Q: The target is a FliH/SctL family protein from Xanthomonas: MAQRELAKVTASLQAEAHAAHEATERVRMQMQHLIGGLAQAIDEQAQRSHEVAVEVAFYAVTQVIGAAYANGPLLTELCHRAVREAGHQAVALHVSEQDLSLCPNVAALPIQCDLALRPGQCMLETRAGRTEFGLDVRLSALQAALLDGLSTYPSVAR

The starting binder is: MSKEEKKEEIREDFEEAMEEMDEQFDLFISLVDGEYAEKLEAIQDSLRESLEEFAEDVIERLR

In silico complex, binder last:
Amino acid sequence: MAQRELAKVTASLQAEAHAAHEATERVRMQMQHLIGGLAQAIDEQAQRSHEVAVEVAFYAVTQVIGAAYANGPLLTELCHRAVREAGHQAVALHVSEQDLSLCPNVAALPIQCDLALRPGQCMLETRAGRTEFGLDVRLSALQAALLDGLSTYPSVAR
Amino acid sequence: MSKEEKKEEIREDFEEAMEEMDEQFDLFISLVDGEYAEKLEAIQDSLRESLEEFAEDVIERLR
Repeated sequence: MAQRELAKVTASLQAEAHAAHEATERVRMQMQHLIGGLAQAIDEQAQRSHEVAVEVAFYAVTQVIGAAYANGPLLTELCHRAVREAGHQAVALHVSEQDLSLCPNVAALPIQCDLALRPGQCMLETRAGRTEFGLDVRLSALQAALLDGLSTYPSVAR
Repeated sequence: MSKEEKKEEIREDFEEAMEEMDEQFDLFISLVDGEYAEKLEAIQDSLRESLEEFAEDVIERLR
């Protein structure tokens, strides 16, 4: 009778020990999950902060370029550069109606109004075809370079 | 690919993006007057710093 009671107590203690172990493992796994989630949240916040900084800086560039466009020879200089790069291939320059007054003396090329172009958009007609250039092309190239720099790389997962 | 090879690939990708950014800024700076050029240079410096910090953050996450 005493041996039977001892065996019952022993079995009960072993069952309690197993349950405590299982509970401890459950807490450990929950903590590991939370730690992983926190690390991911920190990475996402850092990414968003850099994205905002790039967006603000790009907006600032567009404001500076817009002011330079309105107050100086920026468009004329872009046109001269495009014509120089094309050399003898250049045939005609196409600009928007609004920009026609900003480009009165662009080389010896005919300057034509193109109603499909917005202010700052330009097209160079060459013997090989037409080439787009202008402020929007240059700003788009800058934006693309910035987005390349912000590309998210995969996390090293385990 | 090893972690060190992956980190180097990321550095090369960021260097290429910064070179493309610098090319566009250099073009705009060559086309505008001094005050506008100074503003663009300040923006470029701020962007370079932000992108370099971002690149270091990305590389740290590979651990």

A: All structures and binding effects here are computed predictions, not experimental findings.

Q: Does F28→M make this binder stickier to the target?

A: No, it is predicted to be less sticky. The binder's F28 rests against the target's I65, R138 and L139, and methionine leaves the binding arrangement uncertain. A slim, flexible chain may fill this spot less well than a ring.

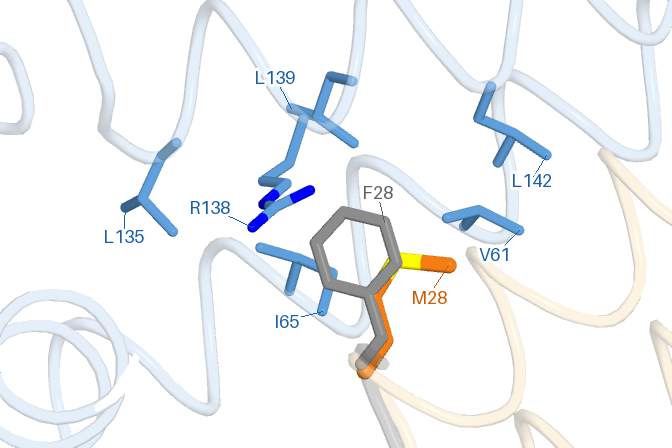
F28→M near target I65, R138 and L139, with the old side chain gray, the new one orange and target residues blue. Dashes in these pictures mark polar contacts in a single prediction; the description keeps to bonds found in a majority of the models.

Q: Describe how the L31→K variant binds compared with the incumbent, the best design so far.

A: It is predicted to bind more weakly. L31 lies against target L74, E77 and L78, whereas the lysine variant cannot be placed reliably. A charge probably suits those leucines poorly, even with E77 nearby.

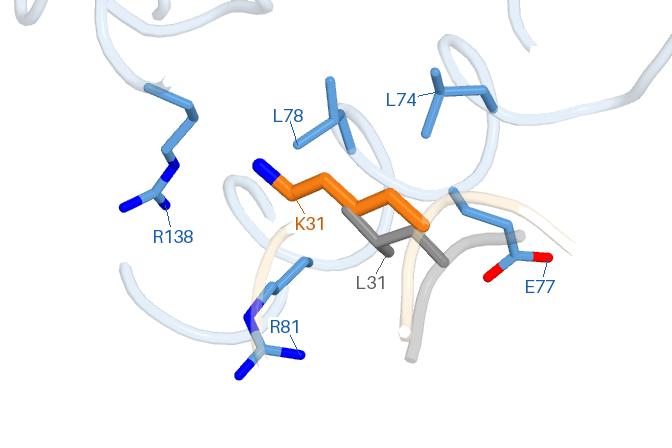
L31→K, laid onto the earlier design's pose, near target L74, E77 and L78.

Q: So if I introduce I10→F, does binding go down?

A: Yes, predicted binding drops. I10 touches target Y153. A ring might seem a natural partner for tyrosine, but this variant's placement is too doubtful to explain the loss.

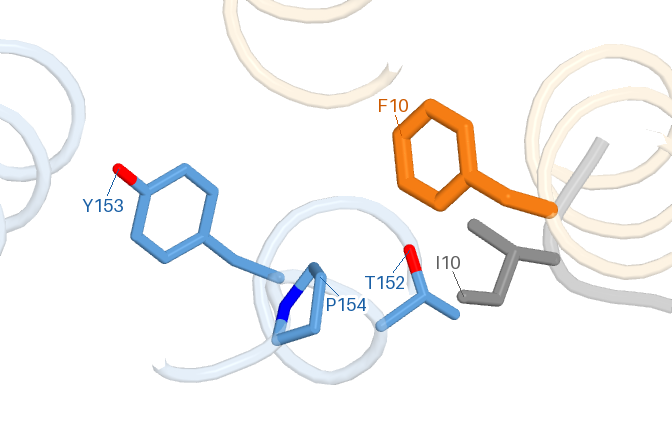
I10→F beside target T152, Y153 and P154.

Q: Does F14→Y/I43→F make the binder stickier?

A: No, less sticky in the prediction, with no dependable bound structure. F14 sits against target G149, and I43 against target A57, A60 and V61. A ring could crowd the latter patch, but this step cannot separate the mutations.

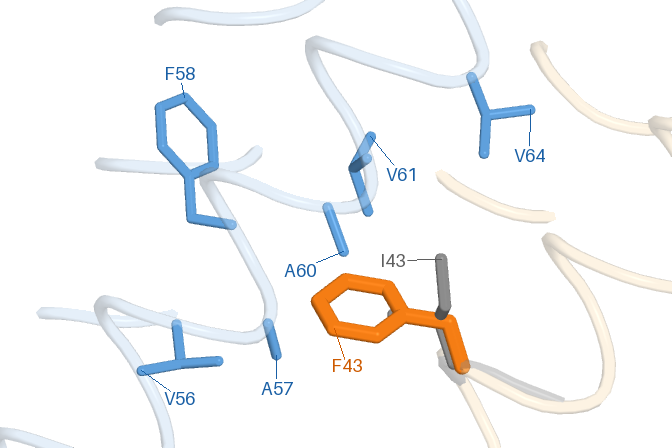
I43→F, laid onto the earlier design's pose, near target A57, A60 and V61.

Q: How does the L27→F variant compare with the incumbent?

A: It is predicted to bind more tightly and becomes the incumbent. Leucine touches target R81 and R138; phenylalanine keeps R138 and reaches L78, plausibly burying more nonpolar surface. Nearby, the binder's Q24 gains a hydrogen bond to R138, S30 gains a backbone hydrogen bond with R81, and L31 also meets R81. Some contacts go, including the bond from binder Y36 to target N71.

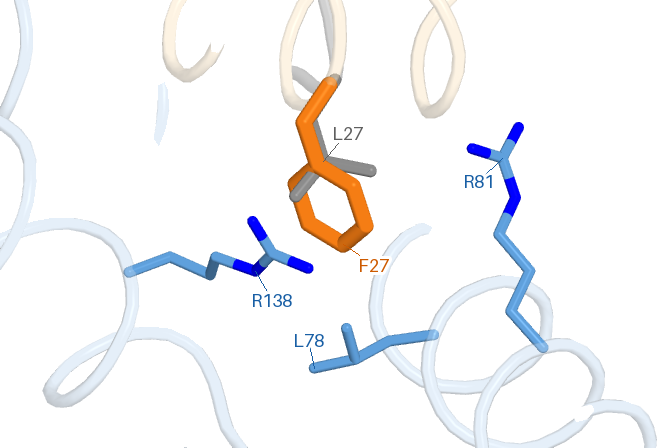
L27→F among target L78, R81 and R138.

Q: If I introduce I10→M, does binding go down?

A: Yes, predicted binding drops sharply, and the variant's position on the target is unclear. Since phenylalanine also fares worse, isoleucine's compact, branched shape may matter beside target Y153.

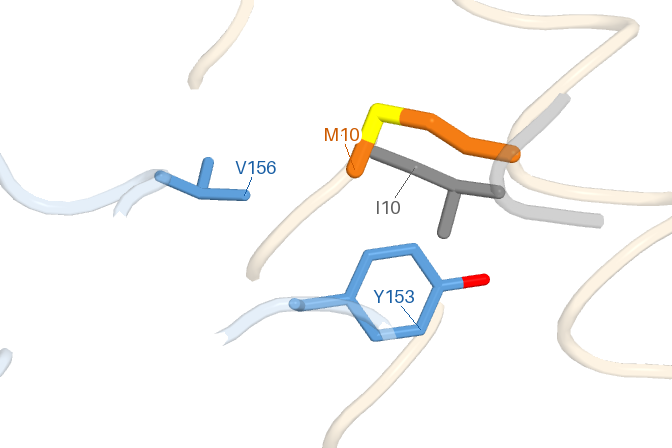
I10→M near target Y153 and V156.

Q: Does D13→F make the binder stickier?

A: No, it is predicted to be about equally sticky, so D13 stays. Aspartate touches target T152, while the ring touches D148. Binder L51 gains target G149, but binder F54 and V58 lose Y153, so the changes may cancel.

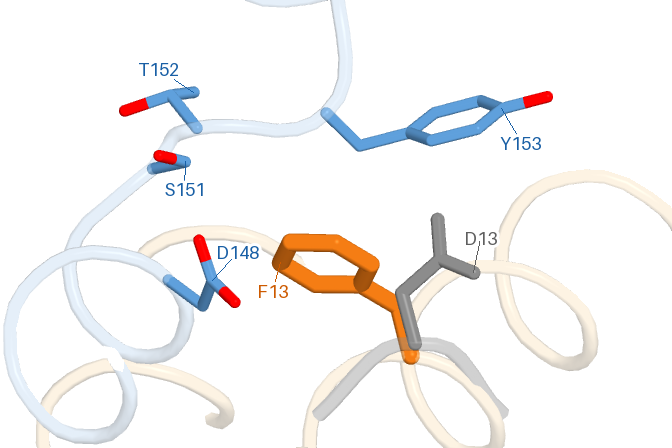
D13→F near target D148, T152 and Y153.

Q: Describe how the A55→V variant binds.

A: More weakly than the incumbent, by prediction. Alanine only grazes target Y153, and valine makes no lasting contact. That explains little, though valine's lower preference for helices could contribute.

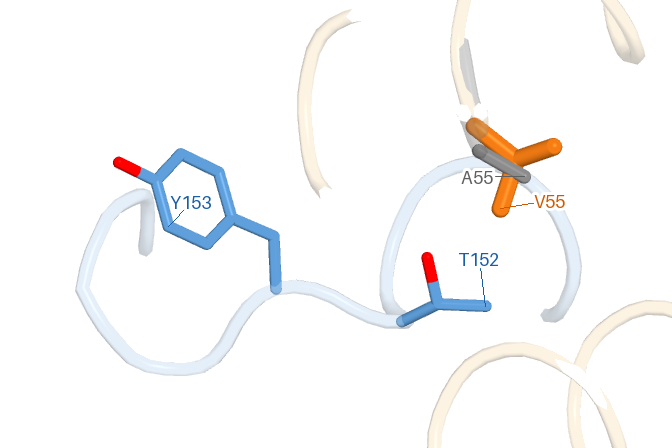
A55→V near target T152 and Y153.

Q: So with Y36→D, does binding go down?

A: Yes, modelled binding drops. Tyrosine covers target V64, A67 and A68, while aspartate keeps only V64. A short, charged side chain seems a poor cover for this nonpolar patch.

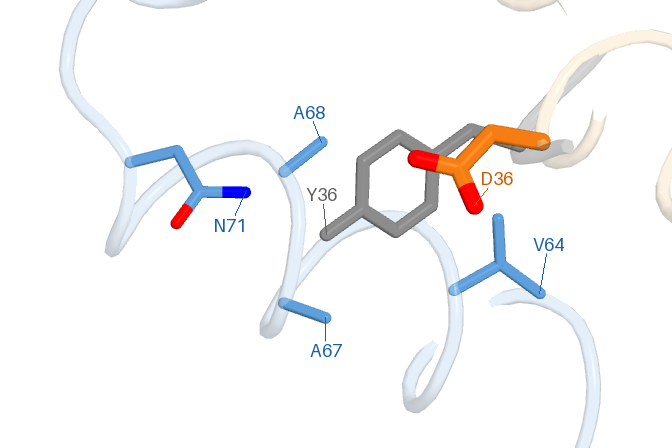
Y36→D near target V64, A67 and A68.

Q: Does F14→Y alone make the binder stickier?

A: No, predicted stickiness is about the same, and F14 stays. In the incumbent, phenylalanine just brushes target Y153; tyrosine rests against G149. This tolerance points to I43→F as the likelier cause of the earlier pair's loss, though the incumbent has since changed.

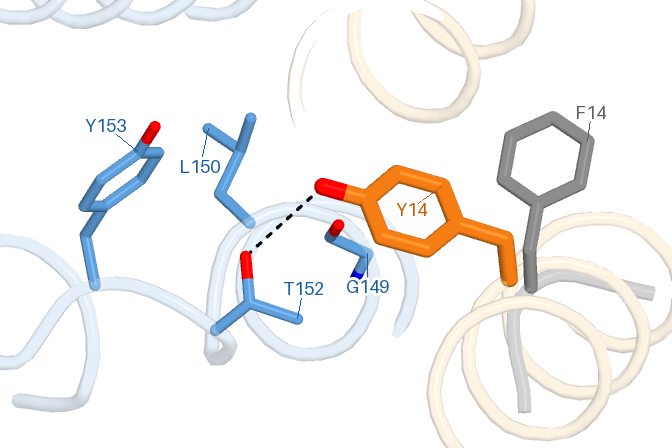
F14→Y near target G149 and Y153.

Q: How does the L51→F variant bind compared with the incumbent?

A: It is predicted to bind much more tightly and takes over as incumbent. Leucine touches only target V54, while phenylalanine spans H50, V54, L146 and G149. Glycine has no side chain, so G149 probably leaves room that the ring fills.

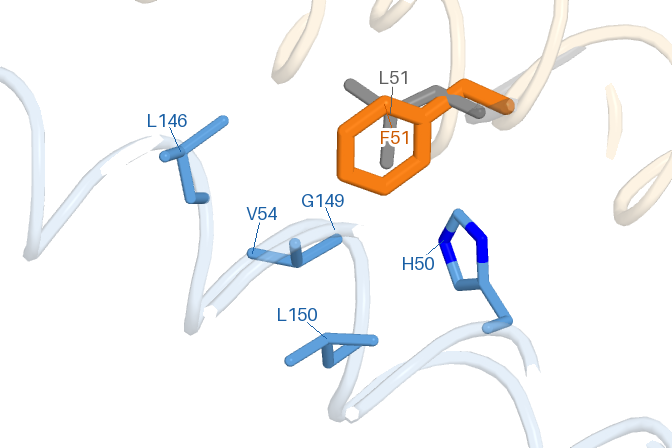
L51→F among target H50, V54, L146 and G149.

Q: If I introduce F28→W/R63→S, does binding go down?

A: No, predicted binding goes up, and both mutations carry forward. Tryptophan keeps target I65, R138 and L139 and adds L74 and L135. Binder D57 also picks up target A46. Neither residue at binder position 63 makes steady contact, so the larger ring is the likelier cause, but it is not tested alone.

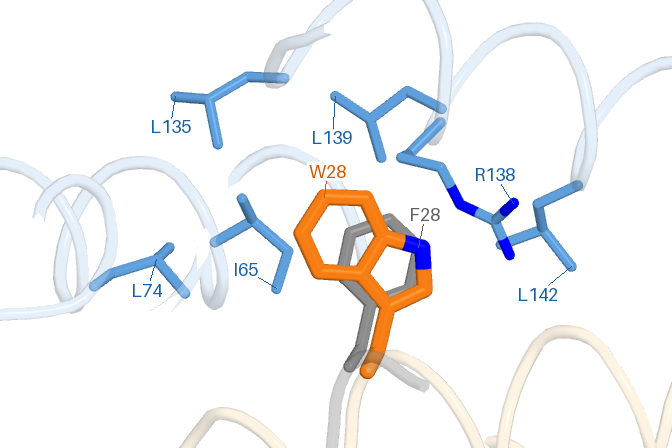
F28→W among target I65, L74, L135, R138 and L139.

Q: Does I43→Y/F54→T make the binder stickier?

A: No, it is predicted to be far less sticky. At binder position 43, tyrosine keeps target A60 and V61 but loses A57. F54 covers target A46, Q47 and H50, whereas threonine meets only H50, albeit with a hydrogen bond. Binder I10 also loses its backbone hydrogen bond to target Y153. Either mutation could be responsible.

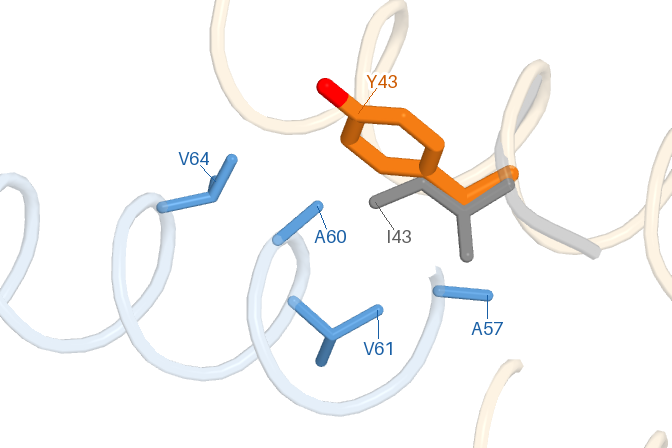
I43→Y near target A57, A60, V61 and V64.

Q: Describe how the W28→E variant binds.

A: It is predicted to bind far more weakly than the incumbent, with no trustworthy placement. Tryptophan's surroundings on the target, I65, L74, L135 and L139, are greasy. Burying a negative charge there is probably costly despite neighbouring R138.

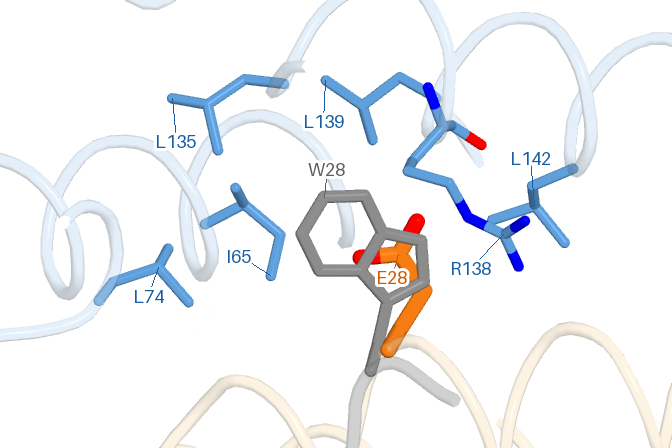
W28→E, laid onto the earlier design's pose, among target I65, L74, L135, R138 and L139.

Q: So if I introduce F25→T/K39→R, does binding go down?

A: Yes, computed binding drops. F25 bridges target V61 and L142, and threonine keeps only L142. Arginine touches target V64 just as lysine does. The missing ring is the likelier cause, but the mutations come together and other contacts shift, including a lost hydrogen bond from binder S50 to target H50.

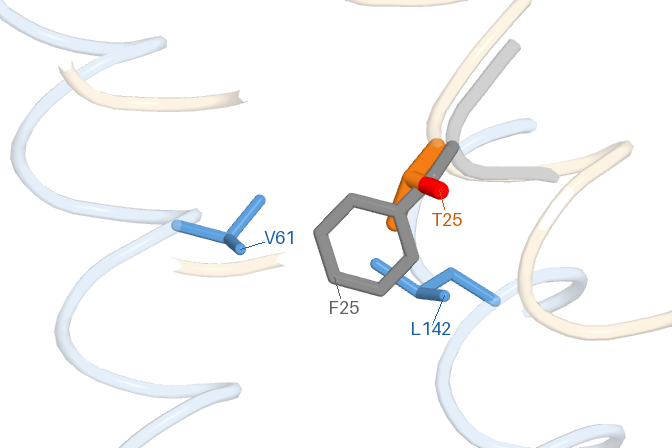
F25→T near target V61 and L142.

Q: Does D57→E make the binder stickier?

A: No, about equally sticky by prediction, so D57 stays. Aspartate rests against target A46, and glutamate only skims it. The charge is unchanged, and that contact appears to matter little.

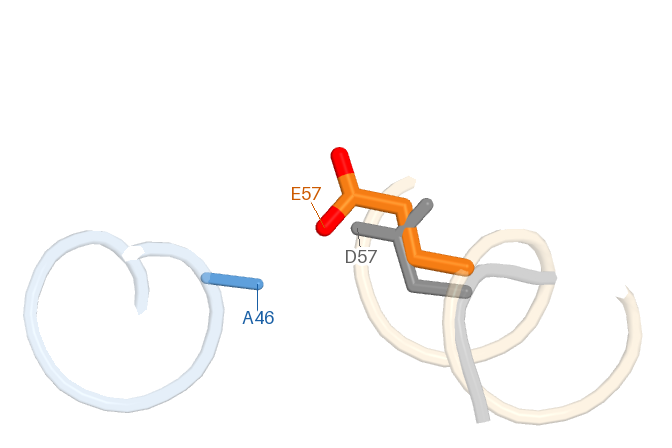
D57→E beside target A46.

Q: How does the L47→V variant compare with the incumbent?

A: It is predicted to bind about as well, and L47 stays. Leucine meets target V54, A57 and L146, while valine only brushes the last two. The contacts do not explain why the looser fit is tolerated.

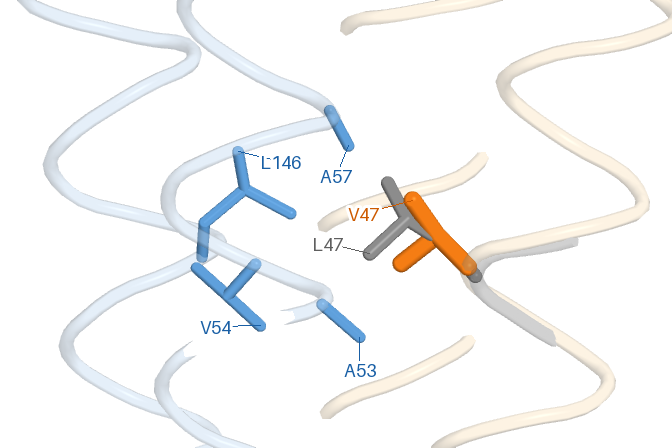
L47→V near target V54, A57 and L146.

Q: Which design comes out best overall?

A: The one carrying L27→F/F28→W/L51→F/R63→S, predicted to bind far better than the start, with a confidently modelled interface: MSKEEKKEEIREDFEEAMEEMDEQFDFWISLVDGEYAEKLEAIQDSLRESFEEFAEDVIERLS

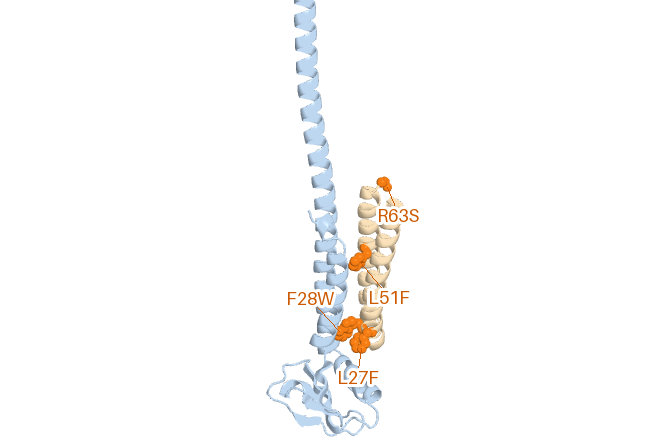
The final complex, with the target pale blue, the binder pale orange and side chains that differ from the start as orange spheres.

Q: What does this target want from a binder?

A: The predictions favor broad nonpolar coverage of its helices, with aromatic rings where there is room. On the binder, that means phenylalanine at 51 against target H50 and G149, phenylalanine at 27 against L78 and R138, and a large ring at 28, apparently best as tryptophan, among I65, L74, L135 and L139.

They also favor keeping binder I10, L31, Y36 and A55. Evidence for keeping F25, I43 and F54 comes only from paired mutations. Binder positions 13, 14, 47 and 57 tolerate the replacements tried. Polar links flank the modelled core, from binder Q24, S30 and S50 to target R138, R81 and H50, along with a salt bridge from binder R61 to target D43, though none is tested directly.

The predictions argue against charges at binder positions 28, 31 and 36, methionine at 10 or 28, and rings at 10 and probably 43. Extra bulk seems to pay only where the target has space for it.